# Editing a minibinder against a pyridoxamine 5'-phosphate oxidase domain protein

An arginine projects from a strand of the target and meets two aspartates of the binder at once. More basic side chains lie nearby, and the site continues across a patch bearing histidine and tryptophan to a helix faced with alanine and valine. The target is a pyridoxamine 5'-phosphate oxidase N-terminal domain-containing protein from Actinomycetes, and the binder is a 76-residue minibinder. All structures and outcomes here come from computation, with none measured by experiment.

Target sequence: MLTDADRALLSRPLHAYVATVAKPDRLPAPRPVWFDLTPEGDIQIFSTPTTARVARLRAVPRATAVVATPIGEPEHWVAVEGDVTLHDEGASELAAKLAHRYWGEELDAAHAAVVDEWLRSELVRIAIHPTAVKRFAD

Starting binder: HNPEEIVKELFKQFKKEMKAGRKQGFTAKELLAVWKAFLKRARAELLDIFGGDEEEADDALEDLAFLIMQWNPDDN

Folding the sequences together gives this model.
Amino acid sequence: MLTDADRALLSRPLHAYVATVAKPDRLPAPRPVWFDLTPEGDIQIFSTPTTARVARLRAVPRATAVVATPIGEPEHWVAVEGDVTLHDEGASELAAKLAHRYWGEELDAAHAAVVDEWLRSELVRIAIHPTAVKRFAD
Amino acid sequence: HNPEEIVKELFKQFKKEMKAGRKQGFTAKELLAVWKAFLKRARAELLDIFGGDEEEADDALEDLAFLIMQWNPDDN
């Protein structure tokens, strides 16, 4: 499914562009998110429970996610299509992990306060379980 | 209404409020309160702009929240 090279790409603090199933008369609108790759090969993101993304996933639990190297690096992209599960448990822990990954291990006081708020918040952990993987790598 | 331009303007206003709070010596807790209050006001404004369309407003709010997450508060 995912190769070792894919896993290396997905371990970088890049954005995943995630699309959910849109209404029948609209195209999907991919949006950038922070993400984590689990040892099992699942893509995880977090959200507040009131976002439109969560509402769409409760209705149709399917998503795509794409991660690619920045322009100027050798081309490598990974596109995942998968089944989605939504979880309350582990969501705040994921948010804190991703804050350290994307903001850095040492957080300034303002970012630390945000992480403290997320640890006390009702968040949703969104797990995308791949059913298909496409890629290109130089 | 162009949603991208609305989000960019809201983000500019957010940065201005955060920088003003820092200049006034706000603690991290006070700056978090500015952050939370701003997003609440931004949602209300987005709902008004989009004629009560919650899906459109909440998508735009999520786009704004992501820009805020990318912002480095130590930048001038």

In the starting model, binder helix 2 rests on target A113, V114 and E117. Binder helix 3 presents acidic side chains to target K23, R26, R31, R53 and R56, and sets its own F66 against target H15, P32, V33 and W34. Edits always refer to the binder. Each variant is made from, and compared with, the best design so far, called the reference.

Variant 1. E56R/D58E alters two helix 3 acids at the rim of the interface, where E56 grazes target R26 and D58 grazes target T50 and A52. The change seems to hurt predicted binding and is dropped. The new arginine finds no lasting partner and the glutamate stays peripheral, although binder E62 gains a hydrogen bond to target T51. A positive charge near target R26 may be unfavorable, but neither edit is tested alone.

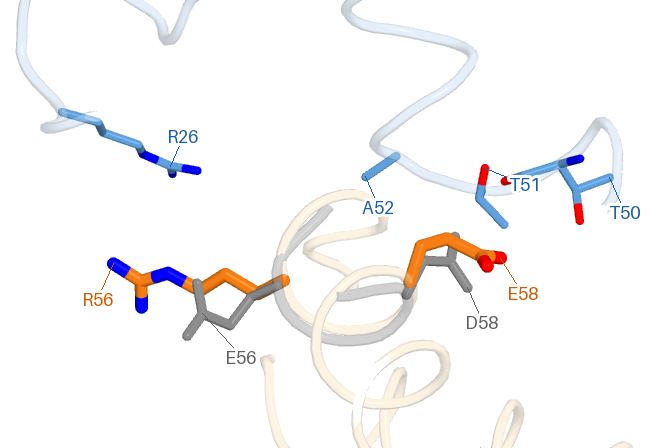
E56R and D58E are shown near target R26, T50, T51 and A52, with old side chains gray, new ones orange and target residues blue. Throughout, dashed lines are the polar contacts of just the one model drawn; the discussion ignores those that don't recur across predictions.

Variant 2. L32N/E55D changes the helix 2 leucine lying against target A113, V114 and E117, and the helix 3 glutamate that forms salt bridges with target K23, R26 and R56. Modeling suggests that the pair greatly loosens binding, so the reference stands. No reliable complex emerges. Asparagine puts a polar amide on a largely nonpolar patch, and aspartate has less reach than glutamate; either could be responsible.

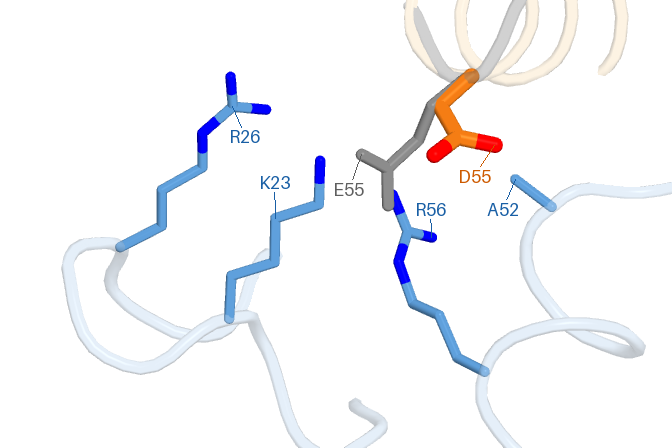
E55D is overlaid on the reference pose beside target K23, R26, A52 and R56.

Variant 3. A28F/L32M/F66L edits a loop alanine touching target A109, the leucine on the target helix, and the phenylalanine lying across target H15, P32, V33 and W34. Predicted binding is severely impaired, and the edits are discarded. The binder cannot be placed with confidence. All three replacements are hydrophobic, which suggests that size and shape also matter at one or more of these positions.

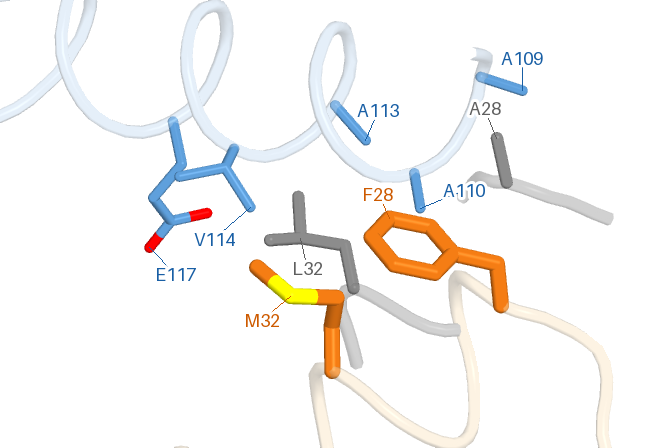
A28F and L32M are shown with target A109, A110, A113, V114 and E117.

Variant 4. M18Y/A28G replaces a helix 1 methionine that has no stable target contact and removes the methyl group resting on target A109. When these edits are applied, binding should strengthen, and the variant becomes the reference. Binder Y18 brushes target A110, while G28 lightly touches target A109, A110 and A113. New packing appears elsewhere: binder L31 on target A110, binder W35 on target W103, and binder Q70 on target H15. A smaller loop residue may let helix 2 settle closer, though the tyrosine could contribute too.

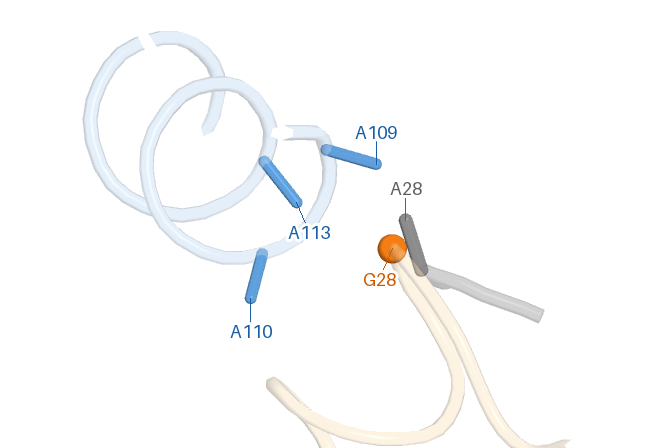
A28G is shown beside target A109, A110 and A113.

Variant 5. G28I/D59N/Q70Y enlarges that glycine, neutralizes the helix 3 aspartate paired with target R31 and R56, and replaces the glutamine hydrogen-bonded to target H15. The computed verdict is a large loss, and nothing is kept. With no dependable pose, the cause is uncertain. Isoleucine might crowd the approach to the target helix, while the other edits disturb established polar contacts.

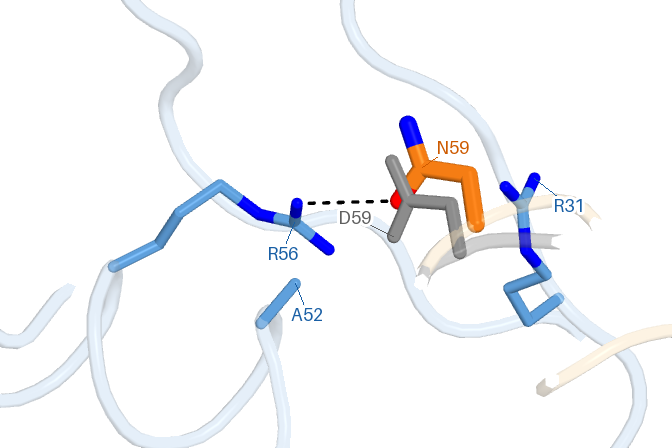
D59N is shown with target R31, A52 and R56.

Variant 6. G28V/L32R/D59Y changes the glycine near target A109, the leucine on target A113, V114 and E117, and the aspartate bridging target R31 and R56. The binder is expected to bind far less tightly, so the reference is retained. The model offers no trustworthy arrangement. Although arginine could in principle pair with target E117, its charged group is probably a poor cover for the neighboring alanine and valine, and the other edits may add to the cost.

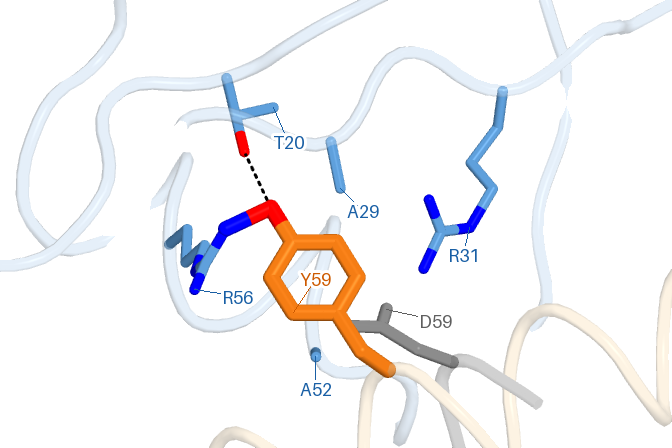
D59Y is shown among target T20, A29, R31, A52 and R56.

Variant 7. K29I/D59F replaces a helix 2 lysine that skims target A113, along with the aspartate paired with target R31 and R56. The change seems to do essentially nothing to predicted binding and is not adopted. Binder I29 still only skims target A113. Binder F59 gives up the salt bridges and packs against target A29, A52 and R56, while binder E55 loses its packing on that arginine. Nonpolar contact plausibly offsets the lost charge pairing, so an acid at position 59 appears replaceable.

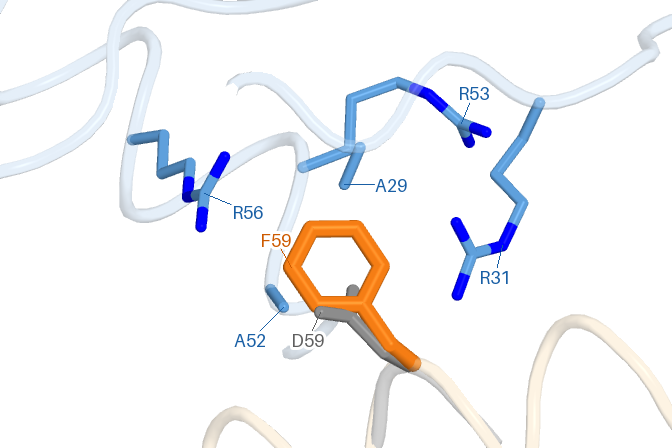
D59F is shown with target A29, R31, A52, R53 and R56.

Variant 8. L32K/K36R/E56N alters the leucine on the target helix, the helix 2 lysine paired with target E117, and a glutamate that in this reference pairs with target R26. Modeling suggests much looser binding, and the edits are set aside. No clear binding geometry is found. As in variant 6, a charge at position 32 is a reasonable suspect, but two residues that form salt bridges change with it.

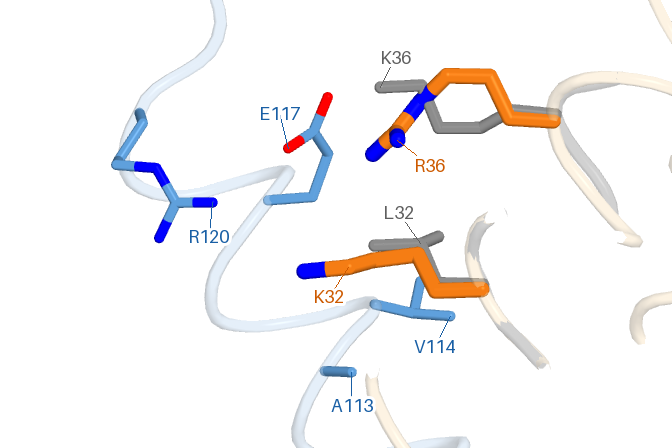
L32K and K36R are overlaid on the reference pose near target A113, V114, E117 and R120.

Variant 9. G21A/W35R/E62D changes a helix 1 glycine with no regular target partner, the helix 2 tryptophan against target W103 and V114, and the helix 3 glutamate paired with target R53. Predicted binding is greatly impaired, leaving the reference in place. The complex is too uncertain to yield contacts. Exchanging a broad indole ring for a charged chain could remove important packing, and the shorter acid may struggle to reach its arginine.

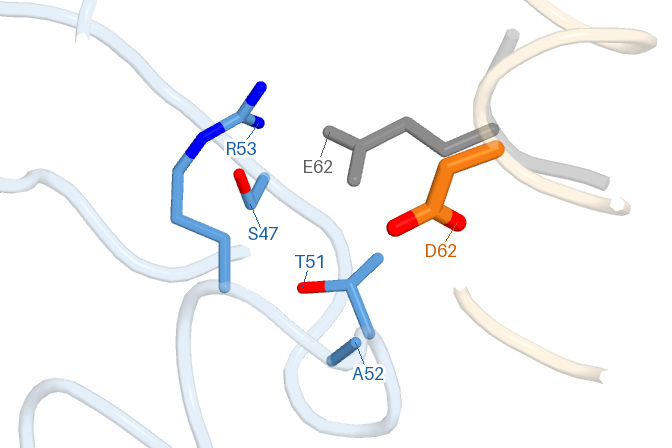
E62D is shown beside target S47, T51, A52 and R53.

Variant 10. E56D/E62W/Q70I edits three helix 3 residues whose respective partners are target R26, R53 and H15. With these edits, binding should weaken, and they are not carried forward. Binder D56 keeps its salt bridge. Binder W62 trades charge pairing for packing on target V33, S47, T51 and R53, and binder I70 touches target H15 without a hydrogen bond. Binder D59 also loses target R31, and binder L32 slips off target E117. The added nonpolar surface apparently fails to repay these losses.

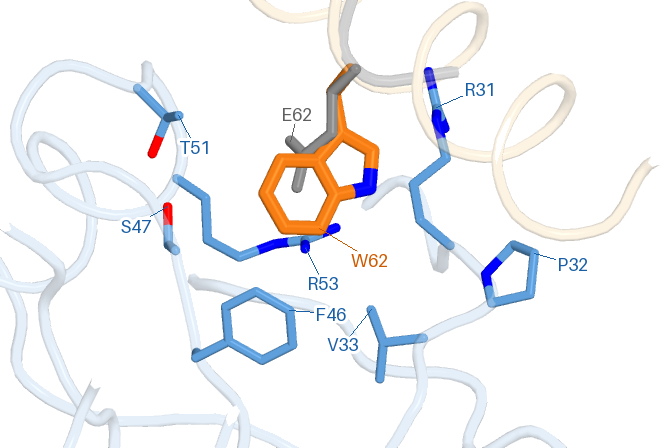
E62W is shown with nearby target residues, including V33, S47, T51 and R53.

Variant 11. E55R/F66Y reverses the charge facing target R26 and R56 and adds a hydroxyl to the ring on target H15, P32, V33 and W34. The predicted verdict is a heavy loss, and both edits are dropped. No convincing pose results. Repulsion among arginines is a likely contributor, although burying the tyrosine hydroxyl could also be costly.

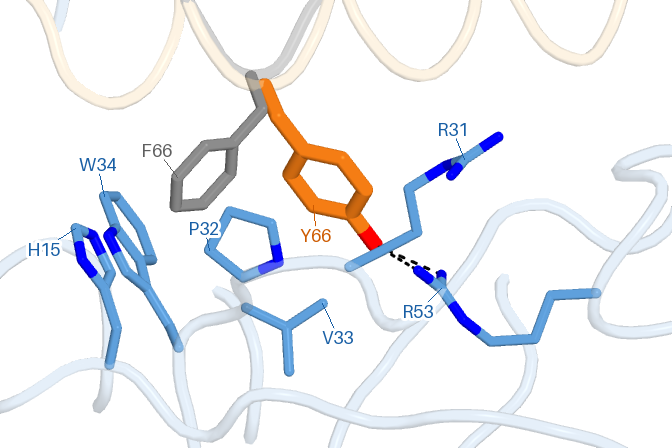
F66Y is shown among target H15, R31, P32, V33, W34 and R53.

Variant 12. L32T/E62G shortens the leucine spanning target A113, V114 and E117 and removes the side chain paired with target R53. The binder is expected to bind much less tightly, so the reference stays. Binder T32 touches target A113 and V114 and hydrogen-bonds to the latter's backbone, but no longer reaches target E117. Binder G62 makes no lasting contact. The salt bridge from binder D59 to target R31 disappears, as does packing of binder M69 on target W103 and binder Q70 on target H15. Trimming both helices seems to unsettle the wider interface.

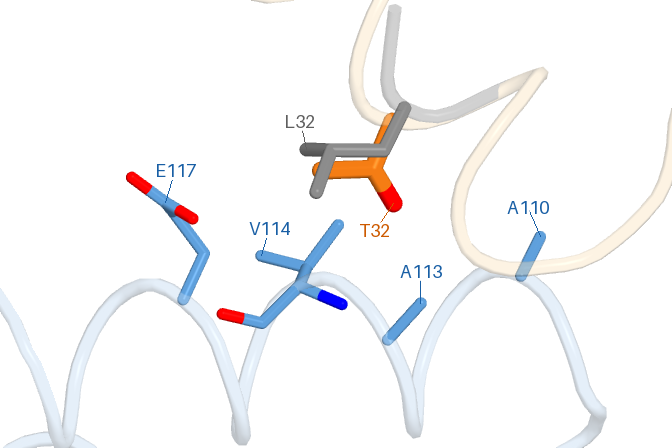
L32T is shown against target A110, A113, V114 and E117.

Variant 13. K29N/D58S/D75K changes the lysine skimming target A113, the aspartate grazing target T50 and A52, and a loop aspartate near the C terminus with no stable target contact. The change seems to help predicted binding, and all three edits enter the reference. Binder N29 remains marginal and K75 finds no partner, whereas S58 packs against target A52 and hydrogen-bonds to its backbone. A small hydroxyl side chain may fit there better than a carboxylate, though the serine's contribution is not isolated.

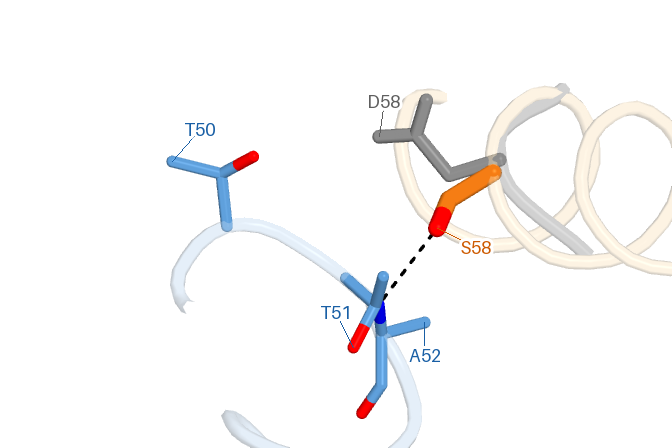
D58S is shown beside target T50, T51 and A52.

Variant 14. D53T/E62D/M69A edits a loop aspartate now paired with target R26, the glutamate contacting target T51 and R53, and a helix 3 methionine lying against target W34 and W103. Modeling suggests that binding loosens sharply, and the variant is discarded. The binder's placement is unresolved. Alanine probably cannot fill the methionine's space beside the tryptophans, and the other edits put salt bridges at risk.

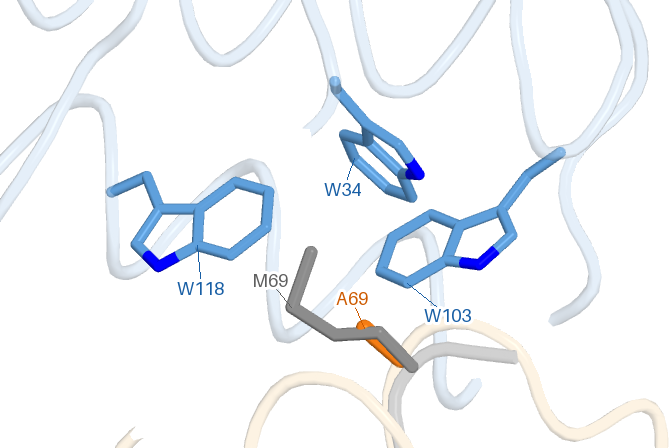
M69A is shown with target W34, W103 and W118.

Variant 15. L32A/F66I reduces both the leucine on target A113, V114 and E117 and the phenylalanine on target H15, P32, V33 and W34. Computed binding is strongly impaired, and neither edit is kept. Binder A32 reaches only target A113. Binder I66 touches target R31 and P32, leaving the rest of the ring's patch uncovered. Binder S58 and E62 also lose their packing on target A52 and T51, respectively. Less nonpolar burial at both positions is the simplest explanation.

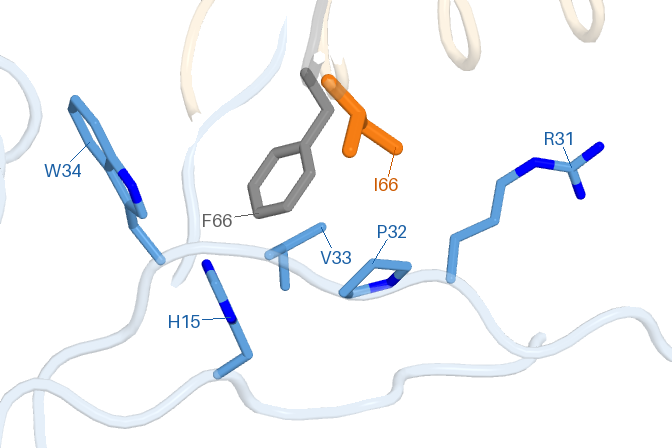
F66I is shown with target H15, R31, P32, V33 and W34.

Variant 16. E55K/D59E reverses the charge paired with target K23, R26 and R56 and lengthens the acid bridging target R31 and R56. When the pair is applied, binding should weaken greatly, so the reference holds. No reliable structure is available to explain the loss. Because position 59 accepts phenylalanine in variant 7, suspicion falls more on the lysine facing a basic cluster, though the longer acid may also fit poorly.

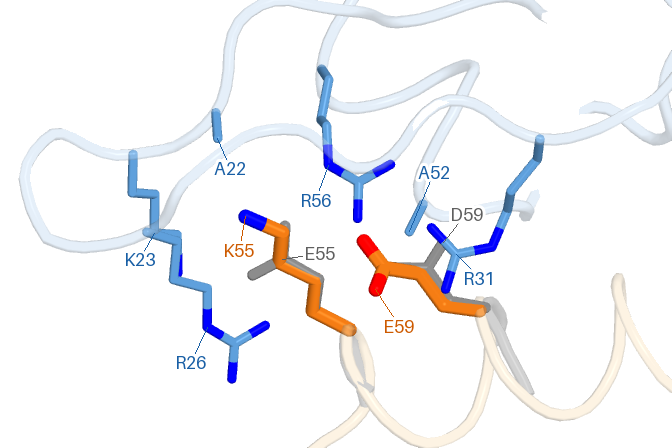
E55K and D59E are overlaid on the reference pose near target K23, R26, R31 and R56.

Variant 17. L32I/E62G/F66W swaps the leucine on the target helix for its isomer, removes the side chain contacting target T51 and R53, and enlarges the ring on target H15, P32, V33 and W34. The binder is expected to bind less tightly, and the edits are dropped. Binder I32 and W66 keep their predecessors' partners, but G62 has none. Binder L31, W35 and D59 lose packing on target A110, W103 and R31, respectively, and binder D74 approaches the like-charged target D108. Preserved nonpolar coverage may explain why the loss is milder than in variant 12, which also carries E62G.

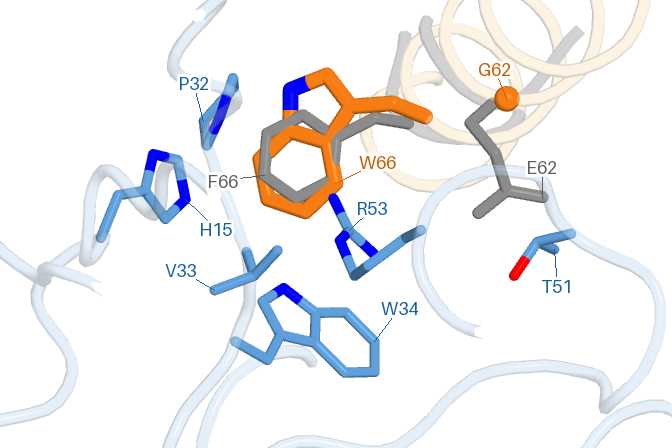
F66W and E62G are shown with target H15, P32, V33, W34, T51 and R53.

The best design overall is variant 13, which carries M18Y/A28G/K29N/D58S/D75K. It is predicted to bind better than the starting binder, and its interface is modeled with confidence.

Final binder: HNPEEIVKELFKQFKKEYKAGRKQGFTGNELLAVWKAFLKRARAELLDIFGGDEEEASDALEDLAFLIMQWNPDKN

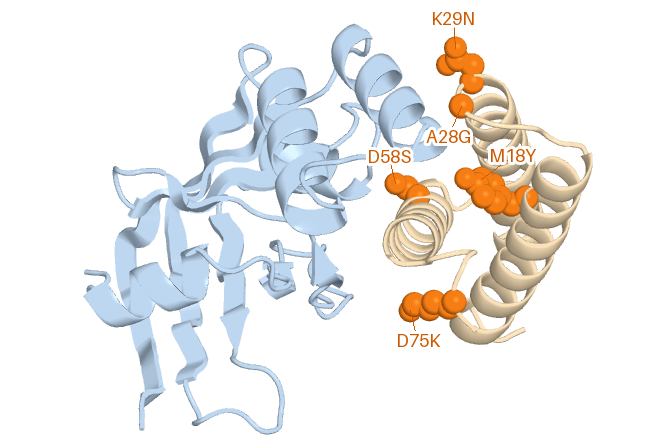
The final complex is shown with the target pale blue, the binder pale orange and the side chains that differ from the start as orange spheres.

The predictions favor a binder that combines fitted nonpolar packing with an acidic face. On binder helix 2, L31 covers target A110, L32 spans target A113, V114 and E117, W35 meets target W103 and V114, and K36 pairs with target E117. On binder helix 3, an aromatic ring at position 66 covers target H15, P32, V33 and W34, M69 lies against target W34 and W103, and Q70 offers a hydrogen bond to target H15. Acids at binder positions 53, 55, 59, 62 and 63 answer target K23, R26, R31, R53 and R56, although position 59 can apparently exchange charge for aromatic packing. At the rim, the favored design has small residues, glycine at binder position 28 and serine at 58.

The predictions disfavor designs with a positive charge at binder position 55, a small, polar or charged residue at 32, an aliphatic residue at 66, added bulk at 28, or loss of the glutamate at 62. Every variant combines several edits, so these preferences are inferred from recurring patterns. The most consistent are to keep leucine and phenylalanine on the target's nonpolar patches, and to keep binder E55 and E62 facing its arginines.